Designing a minibinder against ribosomal protein uS9

Let us begin with a phenylalanine, its ring lying on the face of a beta sheet among aliphatic side chains and arginines. It belongs to our target, uS9, a protein of the bacterial small ribosomal subunit.

Here is the target: MAEHKSPSGQVQYVGTGRRKCAVARVFLRPGEGKITINGRTPEDYFPTSAHRLRITQPLQVTDATEKFDLVVLTNGGGLNGQADAIRMGLARALQDFDLELRQILKKEGFLRRDPRKHERKKYGRPGARKRFQYSKR

And here is the starting minibinder, 65 residues long: GEEEKAEIDDYLYDLGVAAREFLELVKRLFPDDPELIEAVYEGNTEFLQAVGKIIDKMFEELDAQ

Co-folded model of the target and the binder:
Amino acid sequence: MAEHKSPSGQVQYVGTGRRKCAVARVFLRPGEGKITINGRTPEDYFPTSAHRLRITQPLQVTDATEKFDLVVLTNGGGLNGQADAIRMGLARALQDFDLELRQILKKEGFLRRDPRKHERKKYGRPGARKRFQYSKR
Amino acid sequence: GEEEKAEIDDYLYDLGVAAREFLELVKRLFPDDPELIEAVYEGNTEFLQAVGKIIDKMFEELDAQ
């Protein structure tokens, strides 16, 4: 039993997620399933149920629903990007809590930022630099 | 360093909880004032988003050192 203690003596796990311009910092403490996003309930912050389901996916696949209280501070981008950023941040915090959860979180794709997709495309496309030939405007 | 970041993260959690608790208090004391409740909703969100942006920049500067 290794507790990840903060300076206040509370057990806390933190994960940061990013999607486009959106950033989310997700804090987990053992609790009863309360979720707070920028000082609001999930229903108030994300009116669309699709977003509310998306942000809780990592809890559902790890069977951790109602085992943690979540606090989220998110900024930048739009609600869609923020929901993705929160999902990634939550997955990273859960991995910090229990490394064995990494496998299912990775399998579901919740840990990826996909930062290499543009770099992979540029890396894997020999002519990508040559597109400047077509932009002679 | 890492010690400063952990202390800040600890206070950020408590700040998020306190903002929600204040909103719940306002809703309980003034249930018939939807304009006040809306203003607290929006004020909490704007404040915490501004704090988050400041903290992100501070952590980037700490990491650069």

That phenylalanine is target F27, and the binder meets the surrounding surface with two helices. Every structure and binding effect we discuss is computed, and none is measured. At each step we mutate the binder and compare it with the baseline, the best design so far.

Step 1. A19→G and D56→S together leave predicted binding about the same. On helix 1, glycine gives up a glancing contact with target G39. On helix 2, serine replaces a salt bridge to target R25 with a hydrogen bond. The binder also sits differently, which complicates the comparison, and we keep the starting design.

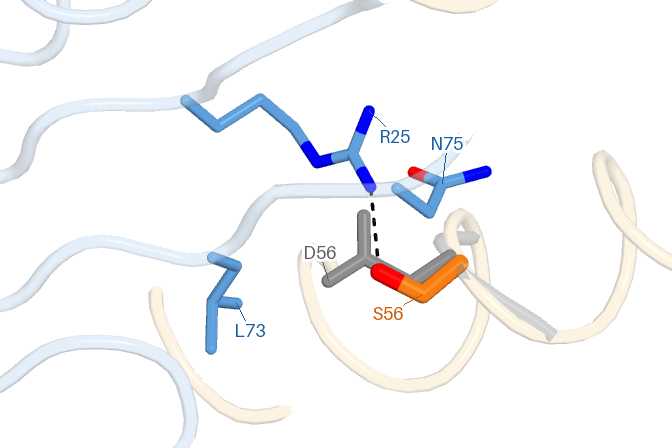
D56→S near target R25, L73 and N75, with the old binder laid onto the new pose; the old side chain is gray, the new one orange and target residues blue. Throughout, dashed lines are the polar contacts of just the one model drawn; a bond that most other predictions lack is treated as absent in the text.

Step 2. R20→L is predicted to diminish binding sharply. From helix 1, the arginine hydrogen-bonds to target T36 and the I35 backbone, and lies against target T36, G39 and T41. A leucine side chain cannot form hydrogen bonds and may suit this polar patch poorly, but the variant has no reliable pose to confirm that. We retain arginine.

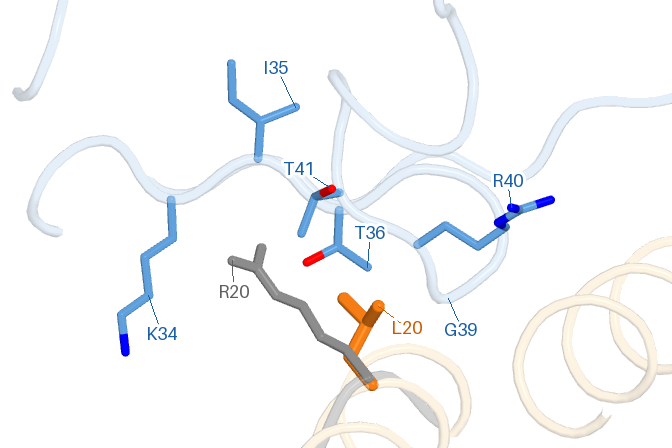
R20→L near target I35, T36, G39 and T41, with the variant laid onto the earlier pose.

Step 3. Next come Y13→P, T45→Q and K53→E, which are predicted to diminish binding greatly. In the baseline, binder Y13 rests against target Q12, F27, R29 and V71, while binder T45 grazes target N38 and R40, and binder K53 meets target N75. Proline removes the ring and probably disturbs helix 1, although the new pose is uncertain and the blame may be shared. The baseline stands.

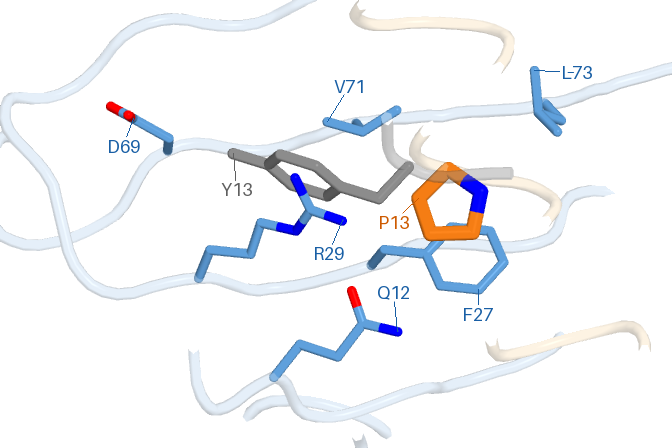
Y13→P among target Q12, F27, R29 and V71.

Step 4. Combining E7→I, Q49→K and E60→S is predicted to diminish binding, so we discard the set. Beforehand, binder E7 touches target P7, binder Q49 touches target N75, and binder E60 has no lasting partner. The variant cannot be placed with confidence, leaving the cause open.

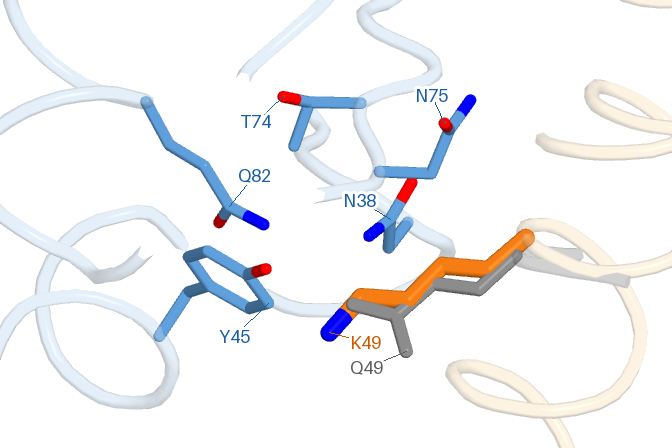
Q49→K near target N38, T74 and N75, with the variant laid onto the earlier pose.

Step 5. With D14→E, G16→T and Q49→T, predicted binding holds level. Glutamate preserves the salt bridge to target R29, and threonine 16 settles against target V71. Meanwhile, position 49 only skims target N75, and binder D10 loses a backbone hydrogen bond with target R29. Gains and losses may cancel, and nothing is carried forward.

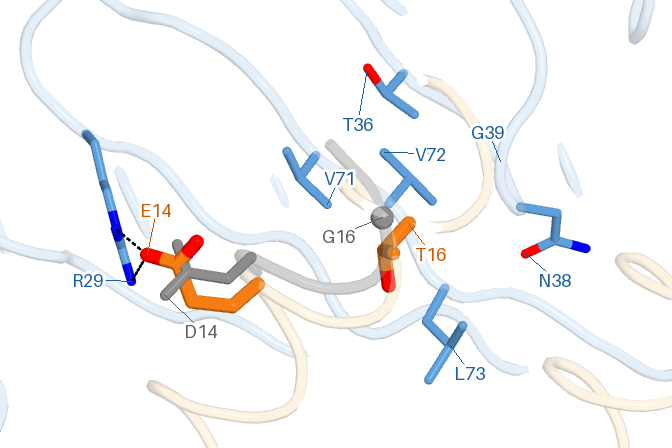
G16→T and D14→E with target R29, T36, G39 and V71.

Step 6. Y41→E and I55→M, both on helix 2, are predicted to boost binding and give us a new baseline. The contacts do not readily explain why. Glutamate still lies against target R40 but brings its negative charge near target D44, and methionine has no persistent contact where isoleucine grazes target R25. A new hydrogen bond from binder N44 to the target's G39 backbone may help.

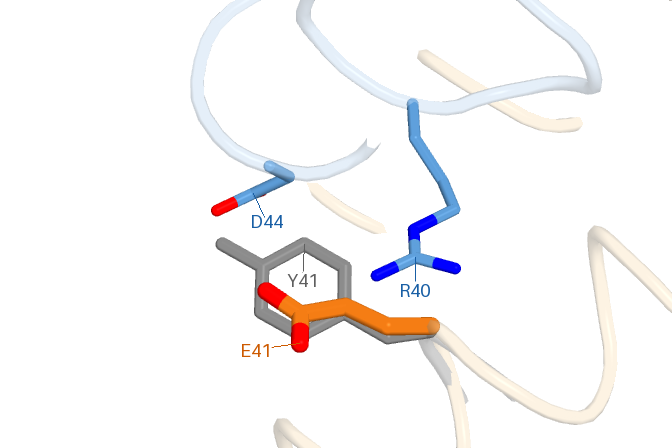
Y41→E beside target R40 and D44.

Step 7. On its own, L48→M is predicted to boost binding, and we adopt it. This helix 2 position touches target N38 and L73 both before and after. Since the partners are unchanged, a plausible reading is that the flexible, unbranched methionine fits against them more comfortably than leucine.

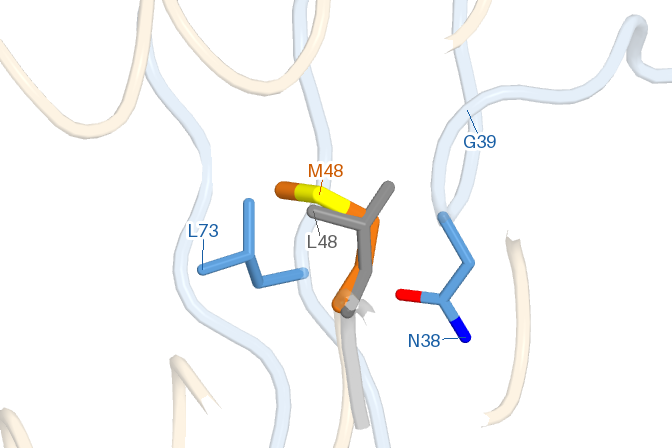
L48→M beside target N38, G39 and L73.

Step 8. Y13→L is predicted to diminish binding severely. Tyrosine spans target Q12, F27, R29 and V71, whereas the leucine variant finds no dependable pose. Leucine suits a helix well, so helix disruption is unlikely to explain both this result and the proline one. We infer that the broad tyrosine side chain itself matters, and it stays.

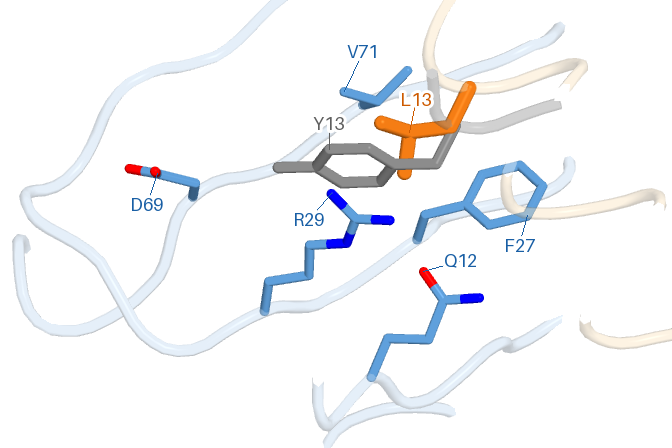
Y13→L among target Q12, F27, R29 and V71.

Step 9. Now take D14→T, G16→P and A19→G, a set predicted to diminish binding by a wide margin. The salt bridge from position 14 to target R29 disappears, as do hydrogen bonds from binder D9 and N44. Proline does contact target V71 and L73, and helix 2 gains some packing, but proline and a nearby glycine probably destabilize helix 1. We keep none of them.

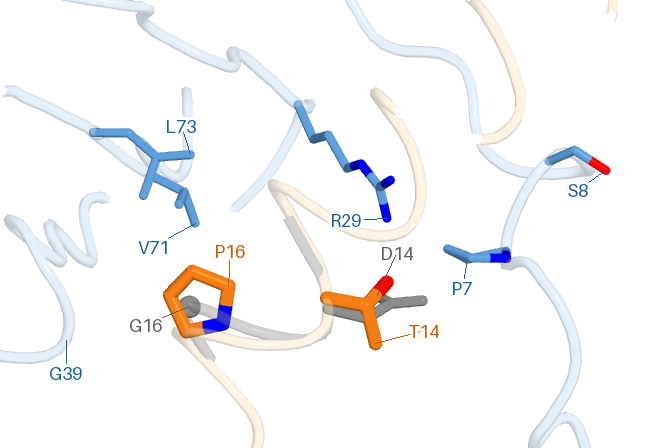
G16→P and D14→T with target R29, V71 and L73.

Step 10. L12→V, E41→K and F59→K are together predicted to boost binding, and all enter the baseline. Valine retains the contacts with target F27 and L73, and lysine 41 turns a like-charge encounter with target D44 into a salt bridge. Position 59 lets go of target R25 and binder D9 loses its salt bridge there, while binder M55 now reaches target F27. The charge reversal is an appealing explanation, though it is not tested alone.

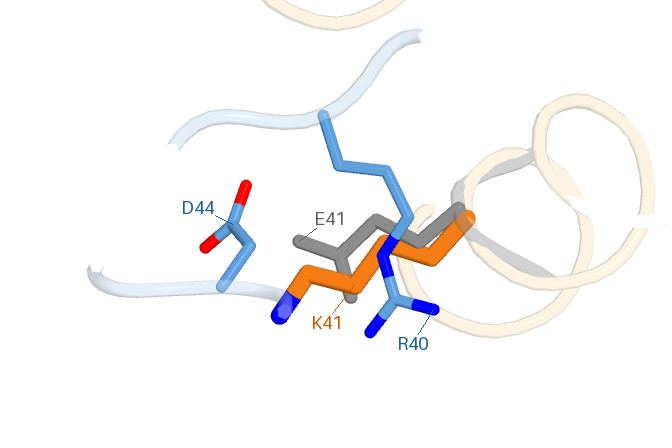
E41→K beside target R40 and D44.

Step 11. D10→H with D56→A makes little difference to predicted binding. The salt bridges these positions make with target R29 and R25 are lost. Histidine perhaps compensates by lying along target K5, S6 and P7 and hydrogen-bonding to target Q12 and R29. The baseline keeps its aspartates.

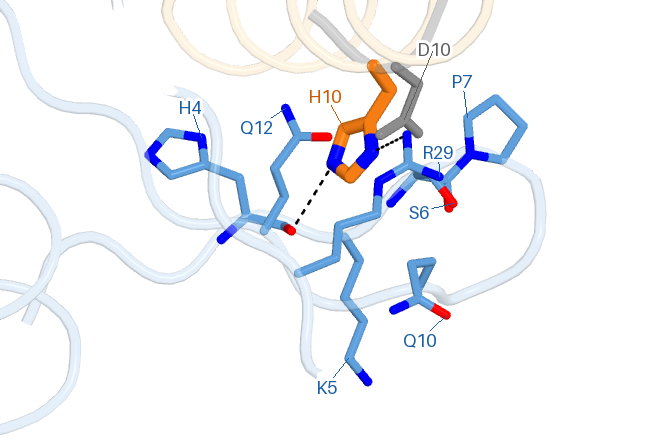
D10→H among target K5, S6, P7, Q12 and R29.

Step 12. After E7→D, predicted binding is essentially unchanged, and so is the baseline. Glutamate only brushes target P7, so shortening this helix 1 side chain seems to sacrifice little, even though binder D10 also loses its hydrogen bond to target S6.

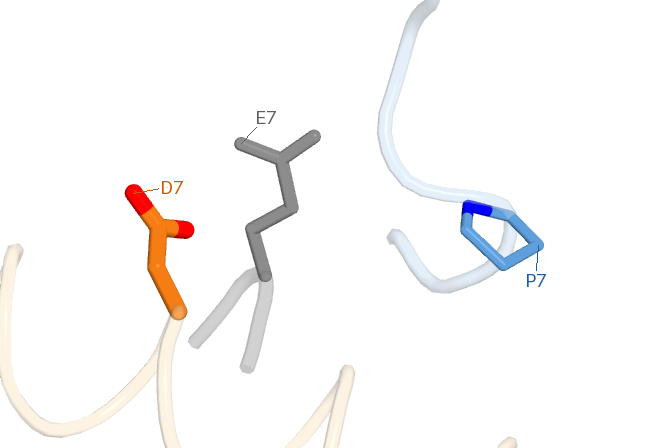
E7→D near target P7.

Step 13. The trio D10→N, R20→W and E24→D is predicted to bind about as well as the baseline, which we retain. Asparagine exchanges bonds with target S6, S8 and R29 for a hydrogen bond to target Q12. Tryptophan loses the arginine's hydrogen bonds but covers target K34, T36, R40 and T41, and position 24 withdraws from the like-charged target D44. Broad packing and reduced repulsion may offset the losses.

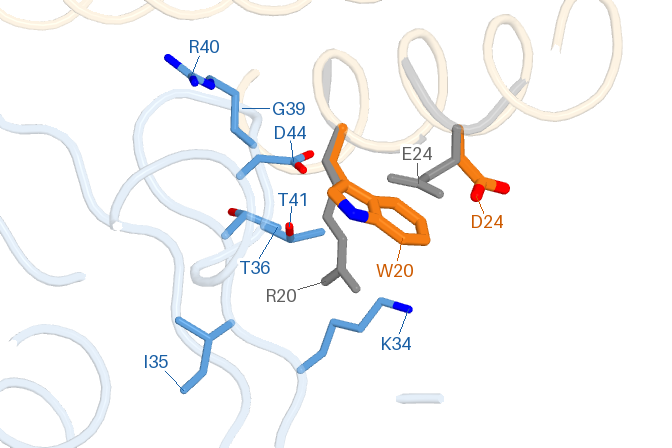
R20→W and E24→D with target K34, T36, R40, T41 and D44.

Step 14. On helix 2, T45→H and Q49→N are predicted to diminish binding. Histidine hydrogen-bonds to target N38 and touches target Y45, but gives up threonine's bond to target R40. The shorter asparagine loses glutamine's bond to the target's T74 backbone and scarcely reaches target N75. Either change could be responsible, and both are dropped.

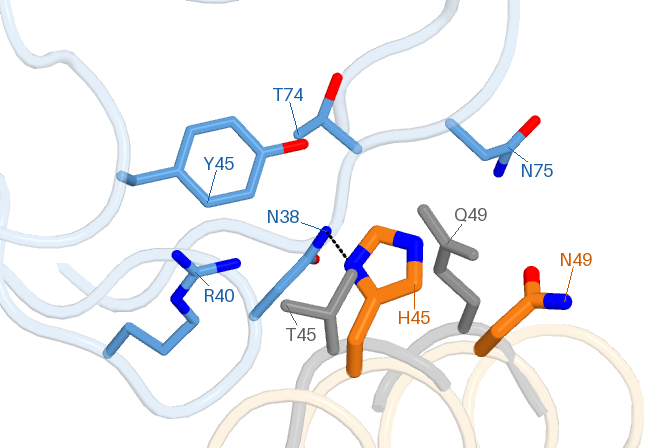
T45→H and Q49→N with target N38, R40, Y45, T74 and N75.

Step 15. D33→N, K41→Q and M55→K are predicted to diminish binding steeply, and no trustworthy pose emerges. Binder D33 sits in a loop without a regular partner, so suspicion falls on the others. Glutamine cannot keep the salt bridge to target D44, and lysine 55 puts a positive charge where methionine lies against target R25 and F27. The baseline stands.

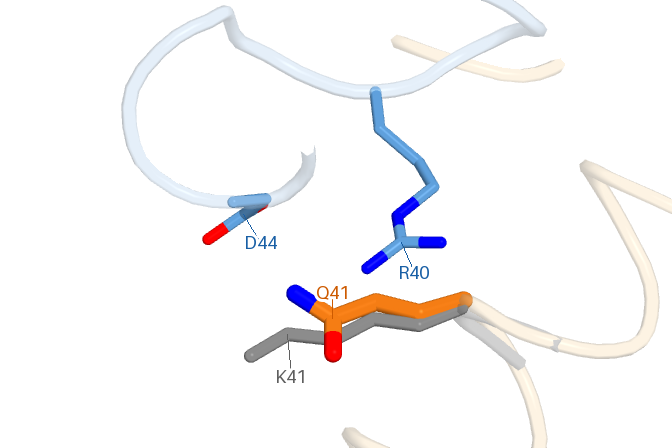
K41→Q near target R40 and D44, with the variant laid onto the earlier pose.

Step 16. Pairing R20→E with N44→H is predicted to diminish binding greatly. The binder shifts, and position 20 leaves target T36, G39 and T41 for target F27. Histidine loses the hydrogen bond that binder N44 makes to the target's G39 backbone. Both helices thus lose holds on the same loop, which may explain the damage, and we set the pair aside.

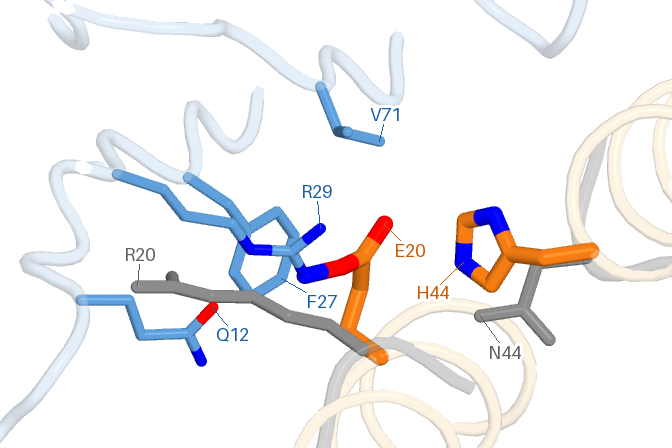
R20→E and N44→H with target Q12, F27, R29 and V71, the old binder laid onto the new pose.

Step 17. D14→A and L23→R, on helix 1, are predicted to diminish binding. Alanine forfeits the salt bridge to target R29. Arginine trades leucine's packing against target R40 for a bridge to target D44, but binder K27 loses its own bridge there, and binder K41 ends up near the like-charged target R40. This corner may be crowded with positive charge. Neither mutation is kept.

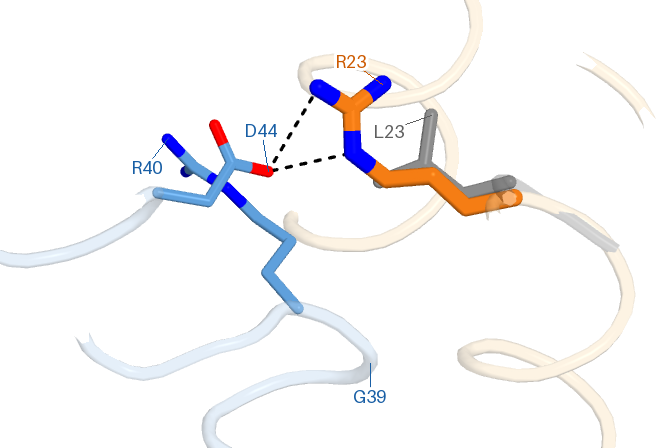
L23→R beside target G39, R40 and D44.

Step 18. R20→N and K27→D have no appreciable effect on predicted binding. Asparagine stays against target T36 and G39 without the arginine's hydrogen bonds. Position 27 loses its salt bridge to target D44, but binder E24 no longer sits near that aspartate, perhaps easing repulsion. We stay with the baseline.

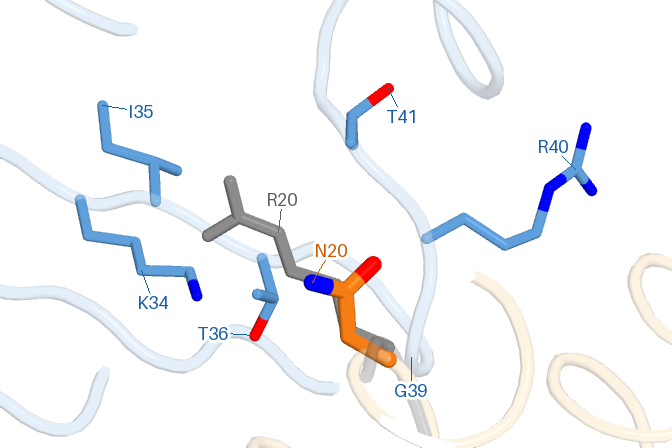
R20→N near target T36, G39 and T41.

The best design overall is the one from step 10. It carries L12→V, Y41→K, L48→M, I55→M and F59→K, and it is predicted to bind far better than the start, with a confidently modelled interface.

Here is its sequence: GEEEKAEIDDYVYDLGVAAREFLELVKRLFPDDPELIEAVKEGNTEFMQAVGKIMDKMKEELDAQ

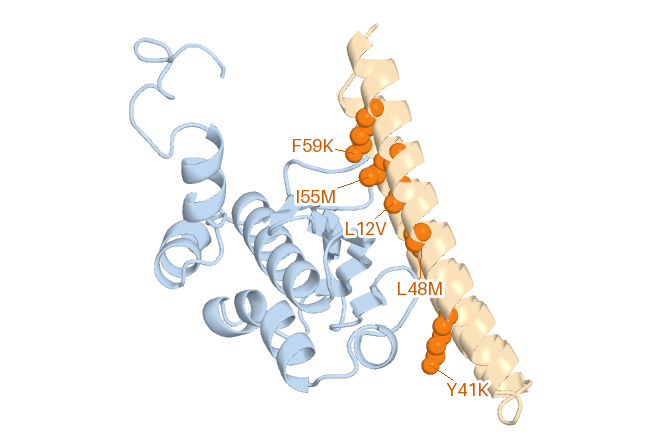
The whole final complex, with the target pale blue, the binder pale orange and side chains that differ from the start as orange spheres.

So what does this target want? Over the sheet, the predictions favor tyrosine at binder position 13, covering target F27 and V71, with hydrophobic support from binder V12, M48 and M55. The evidence is cleanest for tyrosine 13 and methionine 48, each tested by a single mutation. Nearby, binder D9 lies against target V14 and F27, and binder D10, D14 and D56 pair with the target's arginines, although the charges at 10 and 56 appear replaceable.

Around the target's loop from N38 to T41, the predictions favor arginine at binder position 20, with tryptophan or asparagine tolerated alongside other mutations. They also favor keeping the binder's hydrogen-bonding N44, T45 and Q49, and a lysine at 41 facing target D44, though these preferences rest on combined mutations.

They argue against leucine at binder position 13 or 20 and, less directly, against proline within helix 1, glutamate at 20, arginine at 23 and lysine at 55. What they favor overall is a binder with intact helices, a close hydrophobic fit over the sheet and polar partners around its edge.